A binder for this site on a NusG-like N-terminal domain-containing protein from Coriobacteriia had to cover a tryptophan and a phenylalanine while accommodating the acidic, basic and backbone groups around them. All structures and binding outcomes described here were computed predictions, not measurements.

Target sequence: MADWYVVQVRGGQENAVVAALRRMAGSGVLEECFSPRWRTQRKIRGEWQSVERLLLPGYVVAVTDAPRKLDEALRRVPGFTRLLRNERGFTPLDKDEVAWIGRHAQGADRVIPLSKAVKAGDEVVVVEGPLKDRWFQVKRIDRRRATAYVEMDFLGRKKEVPIGLMVIAKQSV

Starting 68-residue minibinder: GEIDPSNPRNLTPKGRKKNLKQFKKELKKLIKKGASLLEISKLAYEFIDKGYISYKDAKKAVRKALSQ

Predicted structure:
């Protein structure tokens, strides 16, 4: 029964730390390691292109039932790493966040795919994709950038994170 | 009791007000039991997809309940 722990890293070092930790996968310390991403679309030179960005810049998620052994192993990883903790011990991600990312994020890099919405009057209604599970936590939408800003529980604090959301034309019946 | 969408009275303004009251009652029960966000979303979409309440009303009710 492994929990999802958070490792703080320097911004830009997420991939390097993930690679270093993955080399330890056969040691029984780590079940999975990733820095989650989100996918959206951007208009680049007049054409819509799929783009991916980090969901949690400066952080790596490590899935383990042995957080003390993970903490020890992190000392051998080059560069700054810090397994996040509070006074009671190493602090895992909230279970609702783990369940949501686990359910929707795809591939080894845990990429959260684009959600789709339609406009119904003055409301933007999510009709497809990961945000259908948590549409009530969408705080604002940037239609030009196909991005929703979603409230996440990050280690006991509320954090707005970007998730892809495209508002599409509503089809007539 | 499920709300029967084939009954025209359930889709009137008076019926929608009754449906919203029922939704809030069920929502409060789920939150008291420590239900997940997914369980809350499923309840809301059950009512929305059947036409019992509006998306706007469901969103307002869920946000209010979670803020308490």
């Amino acid at each position: 029964m492994a929990d999802w722990y958070v490792v703080q890293v320097r911004g830009g070092q997420e991939n390097a730390v993930v690679a270093a930790l993955r080399r330890m996968a056969g040691s029984g310390v780590l079940e999975e390691c990733f820095s989650p991403r989100w996918r959206t679309q951007r208009k680049i030179r007049g054409e819509w292109q799929s783009v991916e960005r980090l969901l949690l810049p400066g952080y790596v998620v490590a899935v383990t039932d042995a957080p003390r052994k993970l903490d020890e192993a992190l000392r051998r990883v080059p560069g700054f790493t810090r397994l996040l903790r509070n006074e009671r011990g190493f602090t895992p991600l909230d279970k609702d966040e783990v369940a949501w990312i686990g359910r929707h994020a795809q591939g080894a890099d845990r990429v959260i795919p684009l959600s789709k919405a339609v406009k119904a009057g003055d409301e933007v209604v999510v009709v497809e994709g990961p945000l259908k599970d948590r549409w009530f936590q969408v705080k604002r939408i940037d239609r030009r950038r196909a991005t929703a800003y979603v409230e996440m529980d990050f280690l006991g604090r509320k954090k707005e994170v970007p998730i892809g959301l495209m508002v599409i034309a509503k089809q007539s019946v | 009791g499920e709300i029967d969408p084939s009954n025209p009275r359930n889709l009137t303004p008076k019926g929608r007000k009754k449906n919203l009251k029922q939704f809030k009652k069920e929502l409060k029960k789920l939150i008291k039991k420590g239900a997940s966000l997914l369980e809350i979303s499923k309840l809301a979409y059950e009512f929305i997809d059947k036409g019992y309440i509006s998306y706007k009303d469901a969103k307002k009710a869920v946000r209010k309940a979670l803020s308490q």

Each candidate carried one substitution in the binder and was compared with the reference, the best design up to that point.

L38E replaced a helix 2 leucine that lay against target Arg103 and Asp133. The predicted verdict was neutral, and the starting design remained the reference. Glu38 formed a salt bridge with Arg103 but sat near Asp133, so attraction and repulsion may have cancelled.

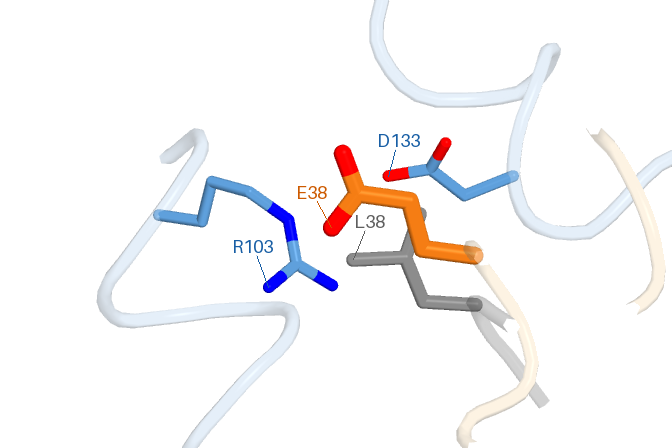
L38E beside target Arg103 and Asp133, with the old side chain gray, the new one orange and target residues blue. Dashes in these pictures mark polar contacts in a single prediction; the text counts only contacts that most of the models share.

I48L altered a helix 2 isoleucine that rested on target Trp135. Put simply, the binder was predicted to hold less tightly. Leu48 still touched Trp135, so the contacts did not explain the loss.

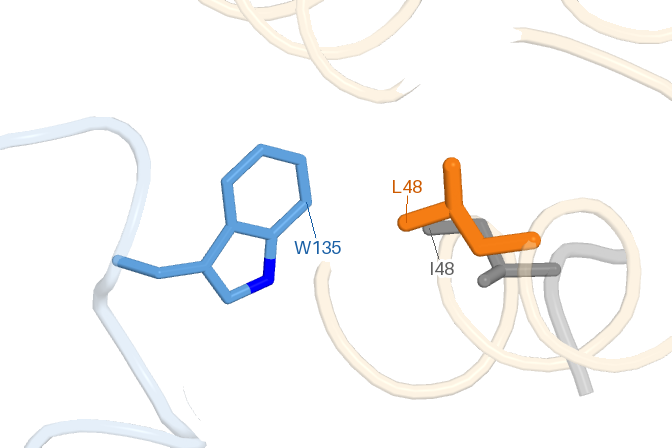
I48L beside target Trp135.

L37E replaced a helix 2 leucine in contact with target Asp96 and Phe136. The variant was predicted to bind worse and was dropped. Glu37 gained a salt bridge to target Arg134 and a hydrogen bond to Gln137, but binder Ile40 lost contact with Phe136. Repulsion from nearby Asp96 may have outweighed the new bonds.

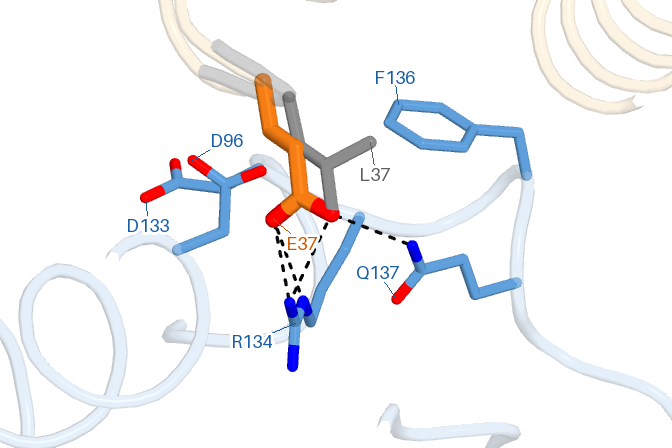
L37E among target Asp96, Arg134, Phe136 and Gln137.

R63K changed a helix 3 arginine that hydrogen-bonded to the target backbone at Phe136 and Val138. Predicted binding under R63K was impaired. Lys63 merely leaned on Phe136, and binder Lys59 lost its salt bridge to target Glu123. Positive charge alone apparently could not replace the branched hydrogen-bond donor of arginine.

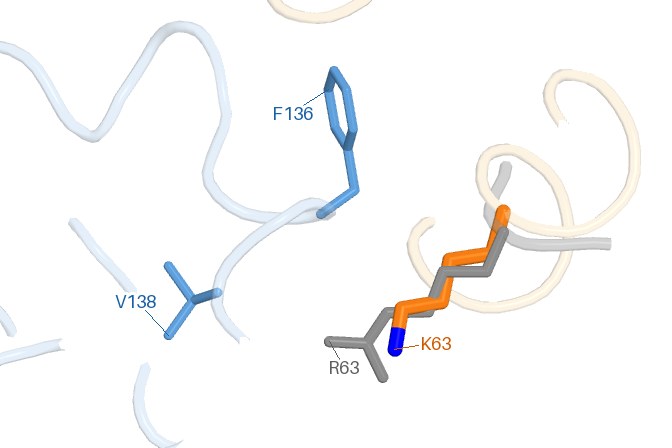
R63K beside target Phe136 and Val138.

S41L replaced a helix 2 serine that touched target Asp133 and hydrogen-bonded to Trp135 and the Lys132 backbone. In the model, it appeared highly detrimental to binding. No reliable bound arrangement emerged, possibly because leucine was too bulky and nonpolar for this spot.

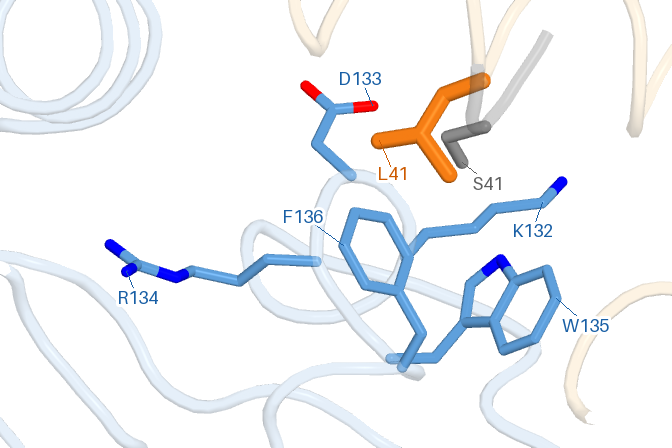
S41L near target Lys132, Asp133 and Trp135.

I48V shortened the isoleucine lying against target Trp135. Given this substitution, the model expected diminished binding. Val48 made no consistent contact with the target, and binder Ile40 parted from target Phe136. Together with I48L, this suggested that both reach and shape mattered here.

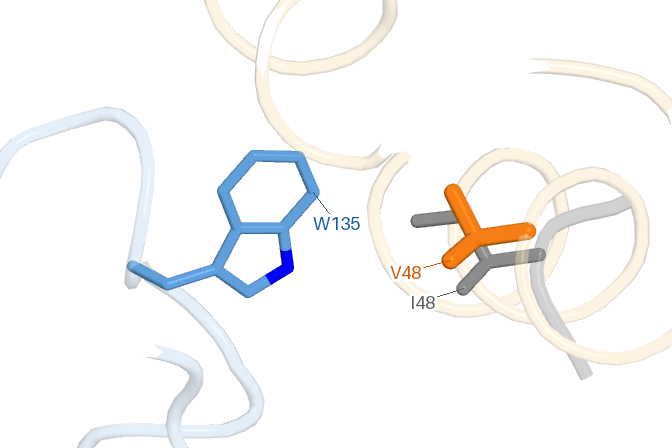
I48V beside target Trp135.

L37N put an amide in place of the leucine touching target Asp96 and Phe136. The predicted verdict was a gain, and this candidate became the reference. Asn37 kept both contacts, leaving the cause uncertain. A neutral polar group may have suited the neighborhood of Asp96 better than either a hydrocarbon or an acid.

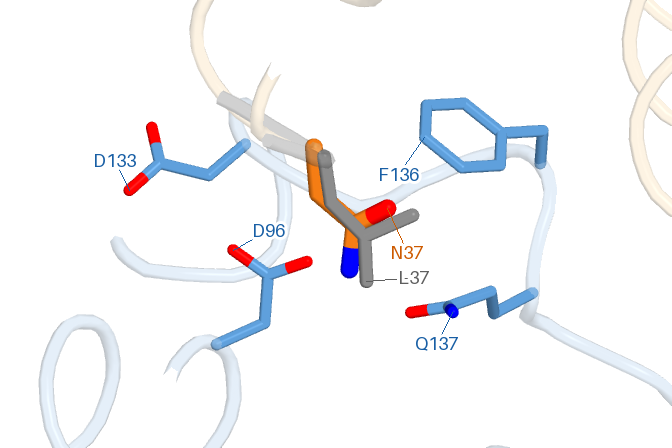
L37N beside target Asp96 and Phe136.

Y55I, made with L37N now in place, replaced a helix 3 tyrosine that lay across target Glu123, Val125 and Trp135. In short, the binder was predicted to hold far less tightly. The model could not place it with confidence, perhaps because isoleucine lacked the broad surface of the ring.

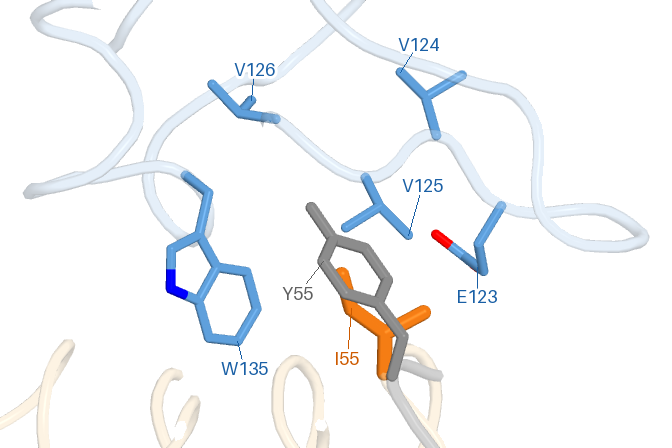
Y55I near target Glu123, Val125 and Trp135.

K56E reversed the charge of a helix 3 lysine that touched target Glu123. This variant was set aside, with weaker computed binding. Glu56 made a hydrogen bond to Glu123 through its backbone, but the two neighboring carboxylates probably repelled each other.

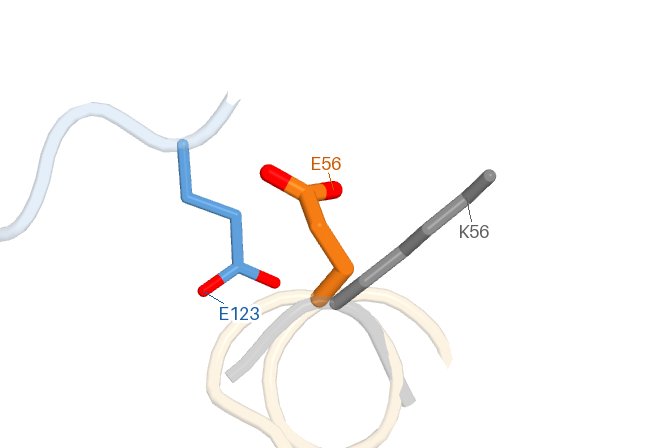
K56E beside target Glu123.

L38M exchanged the leucine against target Arg103 and Asp133 for methionine. Modelled binding was essentially preserved, and the reference stood. Met38 touched the same pair, suggesting that the two nonpolar side chains served about equally well.

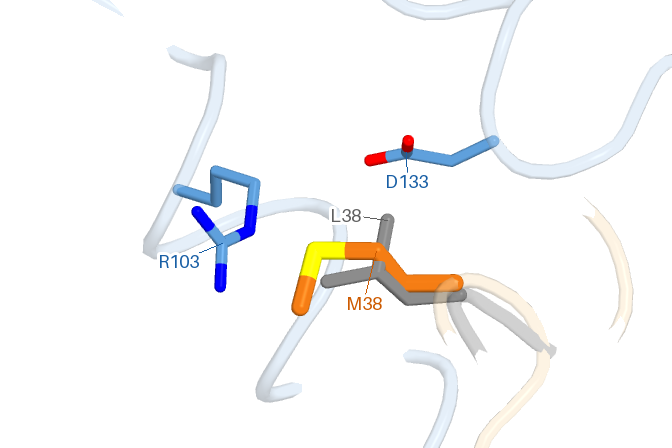
L38M beside target Arg103 and Asp133.

Y45P removed a helix 2 tyrosine that contacted target Lys132 and Trp135 and hydrogen-bonded to the Val126 backbone. It appeared inconsequential for predicted binding and was not retained. Pro45 had no lasting target contact, and binder Arg63 lost its bond to target Val138. Binder Ser41 rearranged its hydrogen bonds, while the Asn37 backbone gained one to target Asp96. These adjustments may have compensated, although proline usually strains a helix.

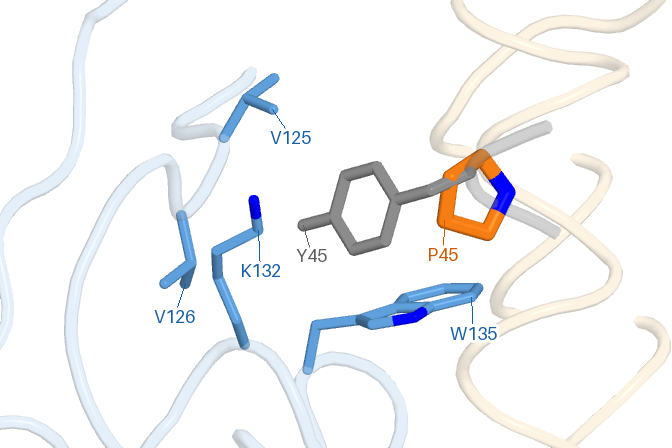
Y45P near target Val126, Lys132 and Trp135.

R63N replaced the arginine that spanned the target backbone at Phe136 and Val138. With this substitution, the model expected reduced binding. Asn63 bonded to Phe136 alone. As with lysine, failure to engage Val138 was a plausible cause.

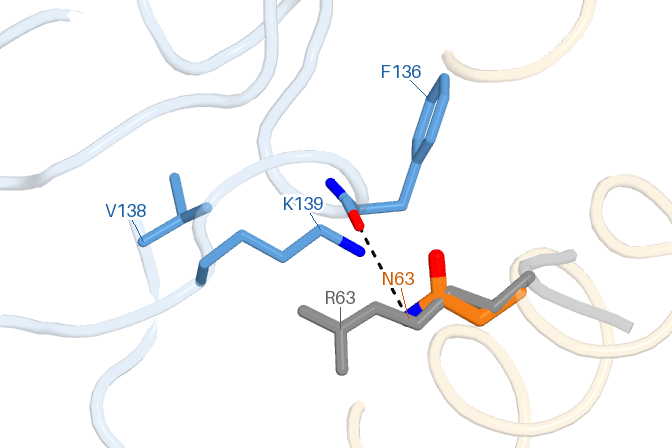
R63N near target Phe136, Val138 and Lys139.

N37D converted the amide beside target Asp96 and Phe136 into an acid. The computed verdict was a loss. Asp37 kept the Phe136 contact and formed a salt bridge with target Arg134, but brought negative charge close to Asp96. Because asparagine and aspartate are nearly the same size, this supported the repulsion inferred from L37E.

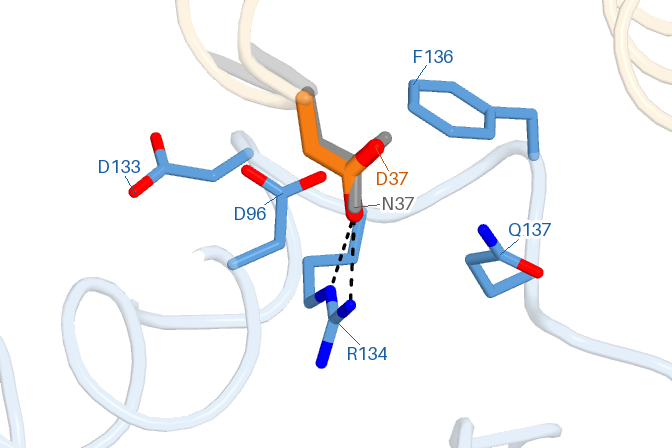
N37D among target Asp96, Arg134 and Phe136.

S41D put an acid in place of the serine that touched target Asp133 and bonded to Lys132 and Trp135. Put plainly, the predicted grip was far weaker. Asp41 bonded to target Gln137 and the backbone from Arg134 to Phe136, but the binder shifted, separating its Asn37 and Ile40 from Phe136 and its Leu38 from target Arg103. Both substitutions at position 41 suggested that the original fit needed a small, neutral side chain.

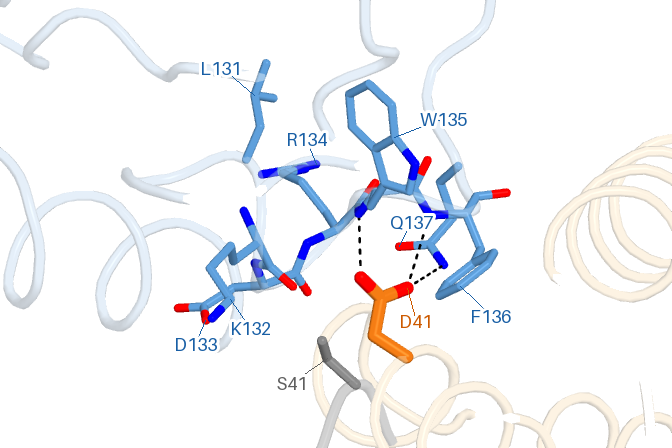
S41D beside target residues Lys132 through Gln137.

Y55D substituted aspartate for the tyrosine covering target Glu123, Val125 and Trp135. The variant was dropped, as it was expected to bind far worse. Asp55 still touched Val125 and Trp135, and it bonded to Trp135 and, through its backbone, to Glu123. However, binder Ser41 lost its original hydrogen bonds while gaining another, and binder Lys56 left Glu123. Loss of the aromatic ring, shared with Y55I, was the likeliest explanation.

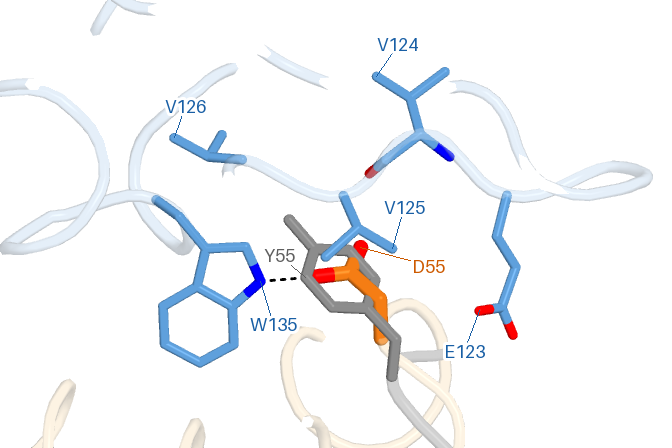
Y55D near target Glu123, Val125 and Trp135.

L38E again replaced the leucine against target Arg103 and Asp133, this time alongside binder Asn37. Predicted binding was improved, and L37N/L38E became the reference. Glu38 paired with Arg103 and lay near Asp133 as before, but binder Ser41 now added a hydrogen bond to the Asp133 backbone. The two L38E candidates differed only at position 37, so asparagine there may have let this stretch of helix settle more favorably.

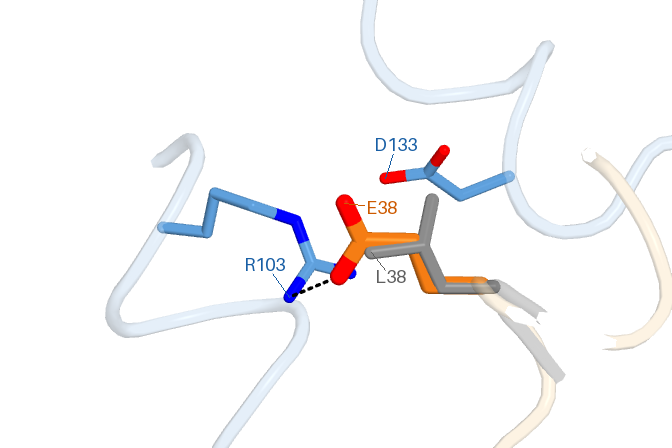
L38E beside target Arg103 and Asp133.

A44S added a hydroxyl to a helix 2 alanine that touched target Trp135. It appeared beneficial to modelled binding and was carried forward. Ser44 stayed against Trp135 without hydrogen-bonding to the target. Binder Ile48 regained a contact with that ring that had lapsed in the reference, and binder Arg63 came near the like charge of target Lys139. The benefit may have been indirect, through better seating around Trp135.

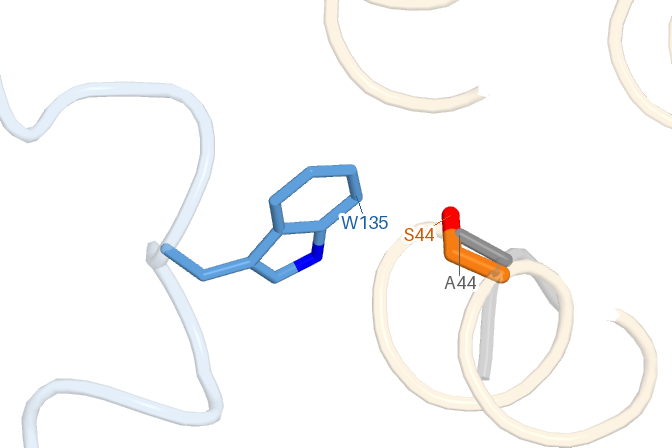
A44S beside target Trp135.

The best design overall was L37N/L38E/A44S. It was predicted to bind far better than the starting design, and its interface was modelled with confidence.

Final sequence: GEIDPSNPRNLTPKGRKKNLKQFKKELKKLIKKGASNEEISKLSYEFIDKGYISYKDAKKAVRKALSQ

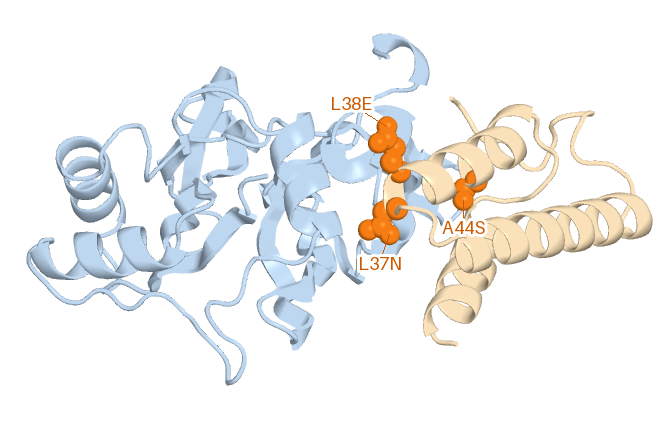
The final complex, with the target pale blue, the binder pale orange and the side chains changed by L37N/L38E/A44S as orange spheres.

Taken together, the predictions favored a binder that enclosed target Trp135 and Phe136 with helices 2 and 3 while hydrogen-bonding to the adjacent backbone. The most sensitive binder positions were 41, which favored a small hydroxyl side chain, and 55, which favored an aromatic ring. Isoleucine was preferred at 48, lysine over glutamate at 56, and arginine at 63 for its reach along the target backbone. Binder Val62 and Leu66 covered Phe136 but were not varied, whereas Tyr45 tolerated replacement. The predicted gains came from a neutral amide at 37, glutamate at 38 once that amide was present, and serine at 44. The predictions disfavored acids facing target Asp96 or Glu123, even where a new salt bridge or hydrogen bond formed, as well as larger side chains at 41 and seemingly conservative exchanges at 48 and 63.